The target is a DUF4154 domain-containing protein from Oxalobacteraceae, and the sequence shown may be just one domain of it. Its site consists mainly of helices, bordered by strands and loops, with aromatic and aliphatic side chains lying beside positively charged arginines.

Target sequence: MTTRRHTPWRLRYWASSLLAALSASLPAWPLAEEMAVPEQQIKAAYILNFTRYASWPGPALADPRAPLVICLMGQGAADIARQLQNRAAGGRPLELRTPARIEDTGECHAIYLGQGERQRQSALLARLRDQAVLTIGDSSSFLADGGIINMMLVEGSIRFEVNLAAAKRSGMSLNPRVLALADRVLGGASK

Starting 64-residue minibinder: MSPEIARDLEELRAARRRGDAERASELRRRLFDYDPEYFQILIDFGAIPPNAEDGYEEYDLPLQ

Backbone model:
């Protein structure tokens, strides 16, 4: 249990408010950067959580000790990879790769394709169409090209959409409760 | 999402905007009691803060 005692925190809130104000006023931190989470850090968290709540078909990932291979390509990939180092998905270690070519994605369990890859996006997603790979992007055409999850950063928060038909073609599934949080689910009834 | 959970999430957001810490803590406890696994998913995807205390804390960010 992660809950703390709640009843007397009104006094604690008053004192915490003073500490929070003091922290916010310290000149050692650039206010804009210190008060906002960098975009790539937020994306890394969502990518990790998508993999924690996804299921791969058949023998894929049957060995619980085998690493989950996350491939990261395009804009922001190196920064996201740094944010994911030393993390795990449900006790399974991660192996992070930054392939230079779409031909080098054959062992990926999940792929993040950042912006700046529009010319390769359609080719990559066609190559992966029937493969057991969780595809994650952040461009407006990603789901239409056959991707599974598209992320959108809206006012400091991540929103996402899911192409359930694409997931089913790949033999992938997502936890229904995660699907319920998507802005849109194509090929499904959750919204 | 059940109607009870959706309703309590909206009220939790409203209580946080008002700074009503007691109401926010109560709603957070109720959300946990309904379905602890779903509660963790709500935290992981930024619908609920990971810490019961309201304020300028990084738990409003979806990082682990």
């Amino acid at each position: 249990m992660t809950t703390r005692r709640h009843t007397p925190w009104r006094l604690r809130y008053w004192a915490s408010s003073l500490l929070a104000a003091l922290s916010a006023s310290l000149p050692a931190w650039p206010l804009a950067e210190e008060m906002a989470v960098p975009e790539q850090q937020i994306k890394a968290a969502y990518i990790l959580n998508f993999t924690r709540y996804a299921s791969w078909p058949g023998p894929a990932l049957a060995d619980p000790r085998a690493p989950l291979v996350i491939c990261l390509m395009g804009q922001g990939a190196a920064d996201i990879a740094r944010q994911l180092q030393n993390r795990a998905a449900g006790g399974r270690p991660l192996e992070l790769r930054t392939p230079a070519r779409i031909e080098d994605t054959g062992e990926c369990h999940a792929i993040y394709l950042g912006q700046g890859e529009r010319q390769r996006q359609s080719a990559l997603l066609a190559r992966l169409r029937d493969q057991a790979v969780l595809t994650i992007g952040d461009s407006s055409s990603f789901l239409a090209d056959g991707g599974i999850i598209n992320m959108m950063l809206v006012e400091g928060s991540i929103r996402f959409e899911v192409n359930l038909a694409a997931a089913k073609r790949s033999g992938m599934s997502l936890n229904p409760r995660v699907l319920a949080l998507a802005d849109r689910v194509l090929g499904g009834a959750s919204k | 999402m059940s109607p009870e959970i959706a309703r309590d999430l909206e009220e939790l957001r409203a209580a946080r905007r008002r700074g009503d810490a007691e109401r926010a803590s109560e709603l957070r406890r109720r959300l946990f009691d309904y379905d602890p696994e779903y509660f963790q998913i709500l935290i992981d995807f930024g619908a609920i803060p990971p810490n019961a205390e309201d304020g300028y804390e990084e738990y409003d960010l979806p990082l682990q």

Every structure and effect described here comes from computational prediction, with nothing measured.

At the start, the binder's third helix makes most of the contacts. Its Phe45 lies among target Tyr46, Asn49, Phe50, Tyr53, Phe160, Val178 and Leu181, while binder Asp35, in a loop, forms a salt bridge with target Arg177. All replacements below are in the binder.

## Variant 1: Ser25Gln + Asp54Tyr

Ser25, in the second helix, and Asp54, in a loop, have no stable contact with the target. Computed binding is essentially unchanged, so the starting design stays. The pose moves, but neither new side chain settles against the target.

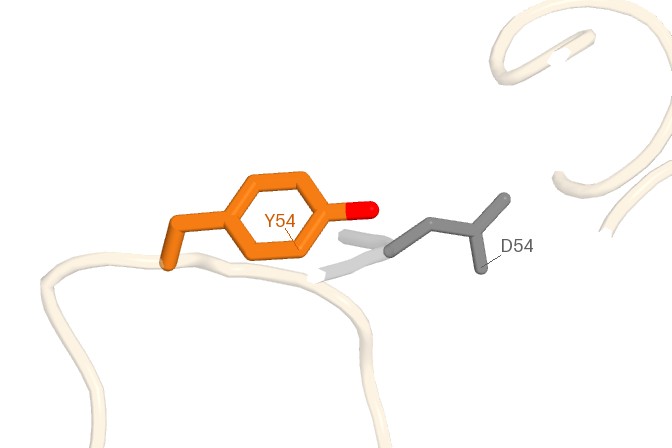
Asp54Tyr is shown with the old binder overlaid on the new pose, old side chain gray and new orange; target residues, blue in these close-ups, are too distant to appear. Only one of the repeated predictions is pictured each time, with dashes for its possible hydrogen bonds; the text follows the consensus of the predictions, so the two can differ.

## Variant 2: Tyr34Thr

Tyr34, in the second helix, makes no lasting target contact. The calculation is indifferent to this replacement, and it is not kept. Although the pose shifts, threonine also stays clear of the target, suggesting that the ring is dispensable.

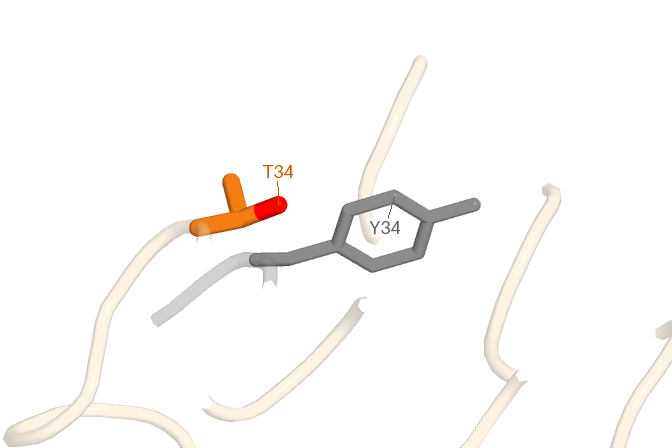
Tyr34Thr is shown with no target residue nearby.

## Variant 3: Ile41Val + Asp44Ile

In the third helix, Ile41 rests against target Tyr53 and Arg177. Asp44 touches target Asn49 and Tyr53, with a backbone hydrogen bond to the former and another hydrogen bond to the latter. The variant is a much poorer predicted binder and is dropped.

In a shifted pose, Val41 keeps its neighbors and adds target Val178, but Ile44 makes neither hydrogen bond, and binder Phe45 loses target Phe160. Removing a polar anchor is a plausible cause, though the two replacements cannot be separated.

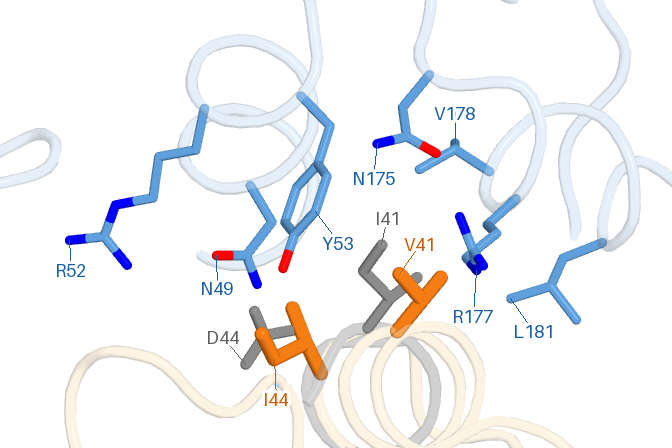
Ile41Val + Asp44Ile is shown with target Asn49, Arg52, Tyr53, Asn175, Arg177, Val178 and Leu181.

## Variant 4: Phe39Arg

Phe39 belongs to the third helix but does not engage the target. Computed binding goes up, making this the best design so far.

Arg39 has no steady contact either. The pose changes, however, bringing binder Met1 against target Pro176 and binder Leu9 against target Pro176 and Arg177. The benefit may therefore come indirectly, through the placement of the first helix.

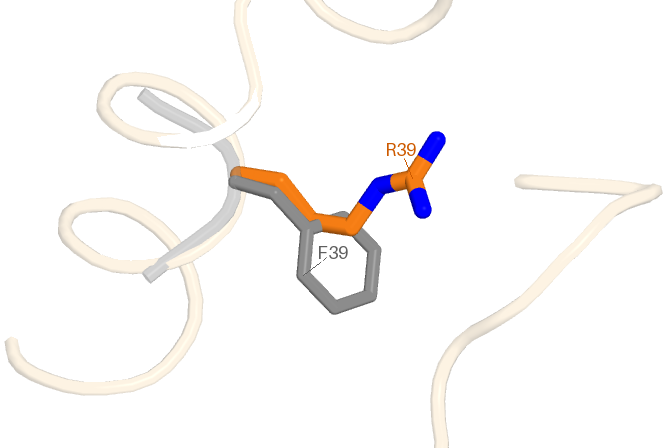
Phe39Arg is shown with no target residue close enough to draw.

## Variant 5: Leu9Met + Leu63Trp

Leu9, in the first helix, leans on target Pro176 and Arg177, while Leu63, in the tail, only grazes target Ser157. The model finds this variant about as likely to bind, and it is not adopted.

Met9 keeps leucine's contacts. As the pose shifts, Trp63 meets target Leu181 and binder Asp44 pairs with target Arg52. Meanwhile, binder Leu12 and Arg13 leave target Ala180, and binder Arg16 loses its salt bridge to target Asp183. Gains and losses may cancel.

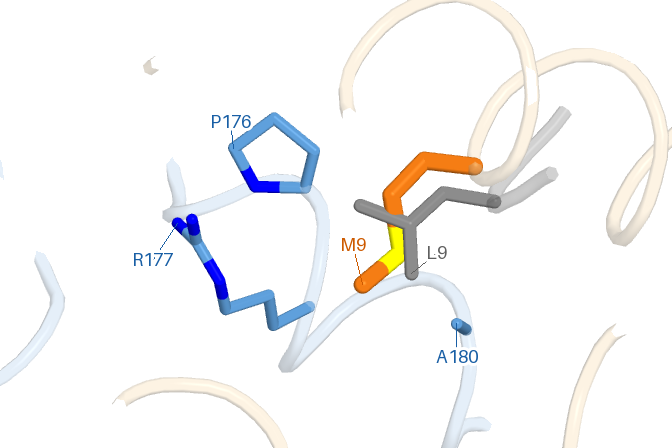
Leu9Met is shown with target Pro176, Arg177 and Ala180.

## Variant 6: Ile43Glu + Leu61Ile

Neither Ile43, in the third helix, nor Leu61, in the tail, holds a contact with the target. The pair is predicted to improve binding and becomes part of the best design so far.

The new residues make no steady contacts, and binder Leu12 loses target Ala180. The contacts do not explain the gain, and neither replacement can be credited alone.

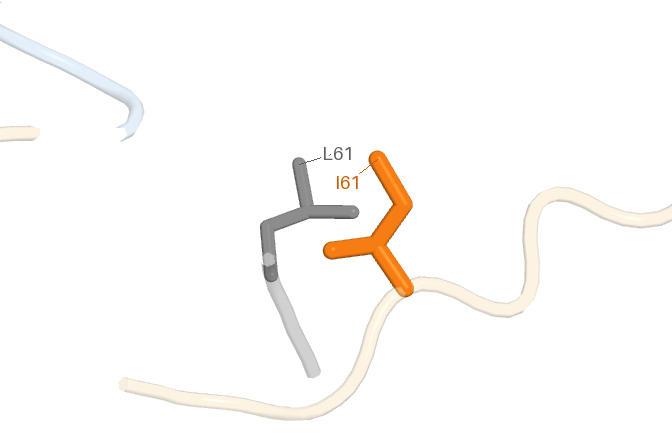
Leu61Ile is shown with the old binder overlaid on the new pose and no target residue nearby.

## Variant 7: Leu9Val + Phe45Trp

Leu9 touches target Pro176 and Arg177. Phe45 occupies the largely aromatic pocket and makes a backbone hydrogen bond to target Tyr46. Computed binding holds level, so the best design so far stands.

Val9 and Trp45 keep the same packing partners, though that hydrogen bond disappears. Binder Leu12 gains target Ala180, and binder Ile41 gains target Leu181. Both positions seem to accept some change in hydrophobic bulk, at least together.

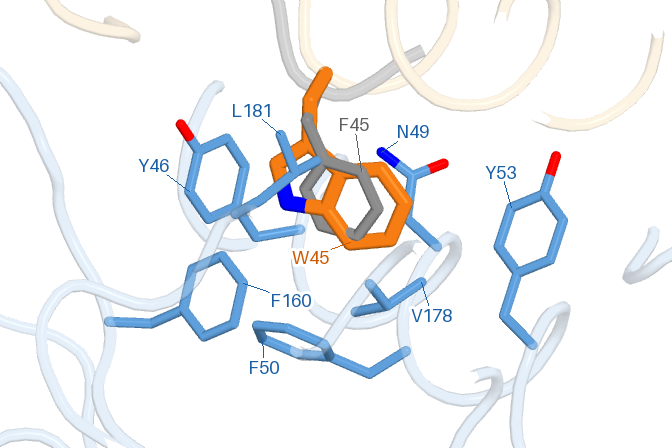
Phe45Trp is shown with target Tyr46, Asn49, Phe50, Tyr53, Phe160, Val178 and Leu181.

## Variant 8: Asp35Asn

Asp35 lies against target Arg177 and forms a salt bridge with it. By the model, the variant is far less likely to bind, and it is discarded.

No reliable pose emerges, so its contacts cannot be read. Asparagine is about the size of aspartate but neutral, which suggests that the negative charge matters.

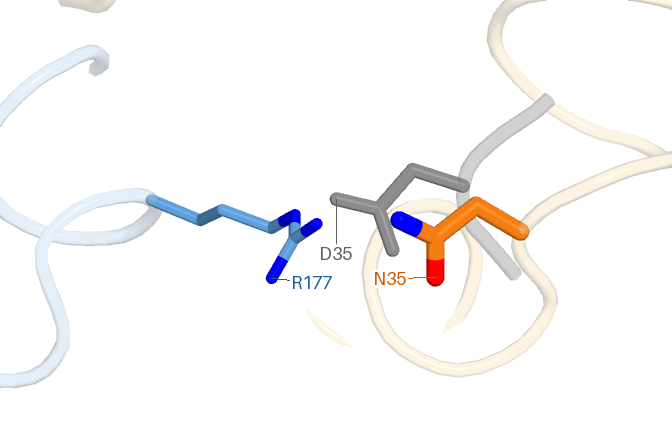
Asp35Asn is shown with target Arg177.

## Variant 9: Leu9Tyr + Arg16Ile

Leu9 sits against target Pro176 and Arg177. Further along the first helix, Arg16 hydrogen-bonds to the backbone of target Ala180 and Ala182. The calculation disfavors the pair, which is left behind.

Tyr9 adds target Ala180 to its contacts, but Ile16 merely brushes target Ala180 and Asp183. The pose shifts, binder Arg13 leaves target Ala180, and binder Glu37 loses a hydrogen bond to target Asn175. Isoleucine's side chain cannot donate hydrogen bonds, a likely cost, though tyrosine's bulk could also contribute.

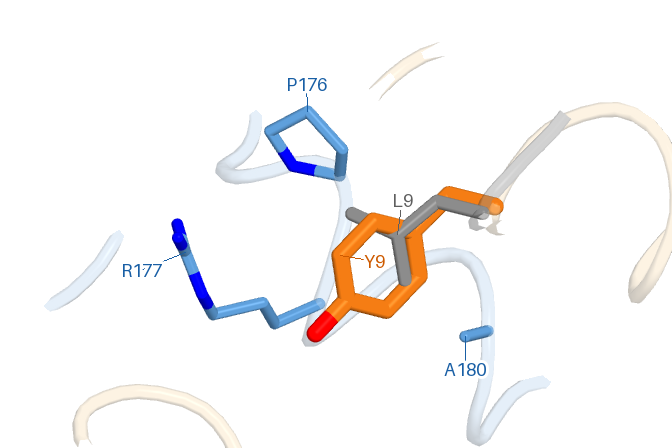
Leu9Tyr is shown with target Pro176, Arg177 and Ala180.

## Variant 10: Ala47Val + Pro49Tyr

Ala47 and Pro49 lie in the loop after the third helix, without stable target contacts. Computed binding goes down sharply, and neither replacement is kept.

The model cannot place this binder with confidence. Adding bulk or removing proline's rigidity might disturb the loop, but the contacts offer no explanation.

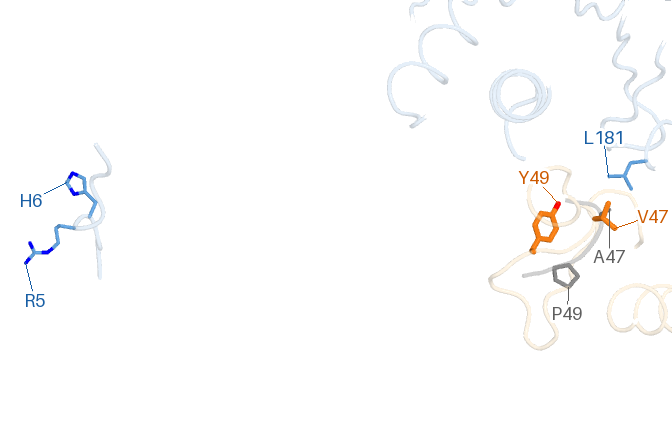
Ala47Val + Pro49Tyr is shown with target Arg5, His6 and Leu181.

## Variant 11: Arg16Lys + Tyr34Thr

Arg16 hydrogen-bonds to the backbone of target Ala180 and Ala182, while Tyr34 stays off the target. This variant is a better predicted binder and takes over as the best design so far.

Lys16 preserves those bonds, and Thr34 makes no steady contact. Tyr34Thr alone was neutral in an earlier design, which hints at lysine, but Arg16Lys is never tested alone and the unchanged contacts leave the gain unexplained.

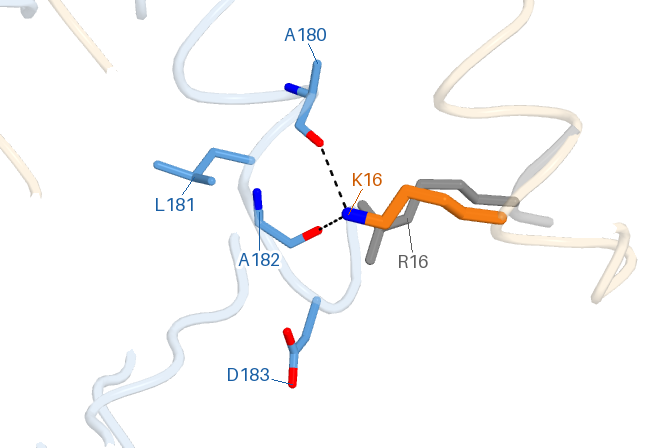
Arg16Lys is shown with target Ala180, Leu181, Ala182 and Asp183.

## Variant 12: Phe45Lys + Tyr59Phe

Phe45 fills the aromatic pocket, and Tyr59, in the tail, rests on target Leu181. Together the replacements are predicted to impair binding severely, and they are set aside.

Lys45 retains only target Tyr46 and Asn49, without the backbone hydrogen bond. Phe59 loses target Leu181, which binder Tyr38 now touches. A charged side chain probably suits the pocket poorly, although position 59 may share the blame.

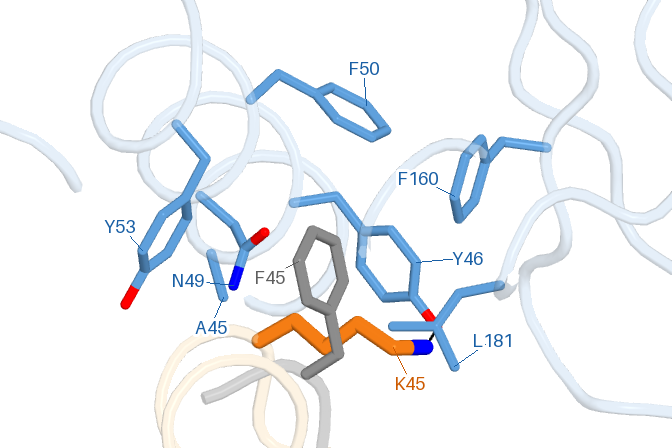
Phe45Lys is shown with target Ala45, Tyr46, Asn49, Phe50, Tyr53, Phe160 and Leu181.

## Variant 13: Leu9Asn

Leu9 contacts target Pro176 and Arg177. The calculation strongly disfavors asparagine here, so leucine stays.

Asn9 touches the same residues, so the difference probably lies in its chemistry. A polar amide is a poor match for a proline ring and arginine's hydrocarbon stem, and asparagine also supports helices poorly. This fits the tolerance of methionine and valine in paired variants.

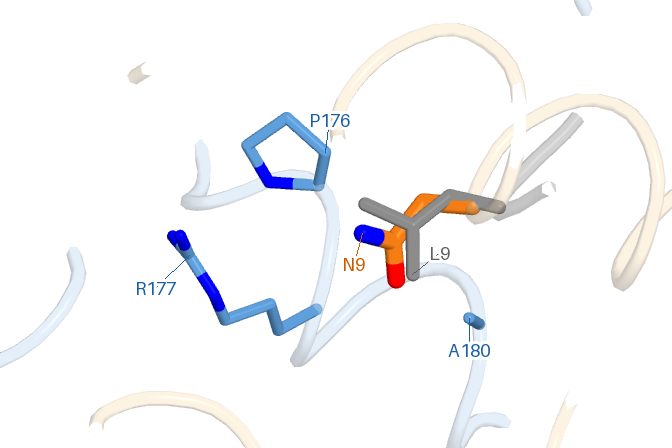
Leu9Asn is shown with target Pro176, Arg177 and Ala180.

## Variant 14: Phe45Asn

Phe45 spans the pocket, from target Tyr46 and Phe50 to Val178 and Leu181. With this single replacement, computed binding falls steeply, and Phe45 is retained.

Asn45 only hydrogen-bonds to target Asn49. The pose shifts and the tail loosens: binder Asp60 loses its salt bridge to target Arg159, and binder Leu63 loses target Leu153 and a backbone hydrogen bond to target Gly156. Considering the tryptophan and lysine variants too, the pocket appears to need a large hydrophobic side chain.

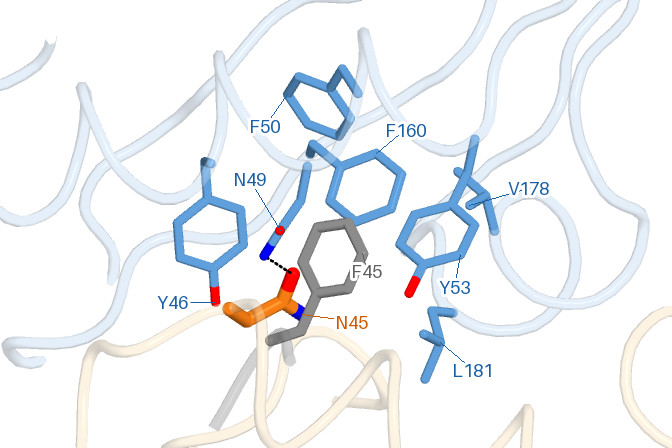
Phe45Asn is shown with target Tyr46, Asn49, Phe50, Tyr53, Phe160, Val178 and Leu181.

## Variant 15: Glu37Lys

Glu37, in the third helix, hydrogen-bonds to target Asn175 and both touches and forms a salt bridge with target Arg177. Predicted binding hardly changes, and the replacement is not taken up.

Lys37 keeps only the packing against Arg177. In the shifted pose, binder Asp35 no longer packs against that arginine, and binder Asp60 loses its salt bridge to target Arg159. Evidently not every modelled salt bridge carries equal weight.

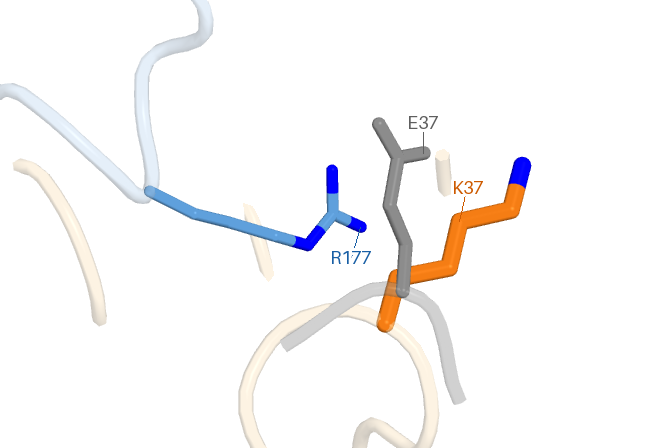
Glu37Lys is shown with target Arg177, the old binder overlaid on the new pose.

## What the predictions favor

The overall best is variant 11, carrying Arg16Lys + Tyr34Thr + Phe39Arg + Ile43Glu + Leu61Ile. It is a far better predicted binder than the start, with a confidently modelled interface.

Final sequence: MSPEIARDLEELRAAKRRGDAERASELRRRLFDTDPEYRQILEDFGAIPPNAEDGYEEYDIPLQ

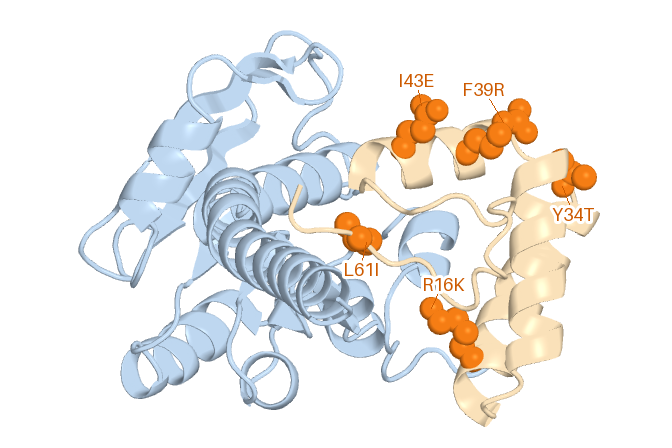
The final complex shows the target in pale blue, the binder in pale orange and the changed side chains as orange spheres.

The predictions favor an aromatic side chain at binder position 45, filling the pocket around target Tyr46, Phe50, Tyr53 and Phe160. They also favor aspartate at 35, facing target Arg177, and an aliphatic residue at 9, against target Pro176 and Arg177.

Paired replacements give weaker support for Asp44, beside target Asn49, Arg52 and Tyr53, and for a long hydrogen-bond donor such as lysine at 16, reaching the backbone of target Ala180 and Ala182. Binder Ile41, Leu42 and the tail add hydrophobic contacts. Positions off the interface can matter too, as Arg39 shows.

The changes to avoid, by these predictions, are polar or charged residues at binder position 45, asparagine at 9, loss of the charge at 35 and, less certainly, isoleucine at 16 or 44 and bulkier replacements at 47 and 49 together.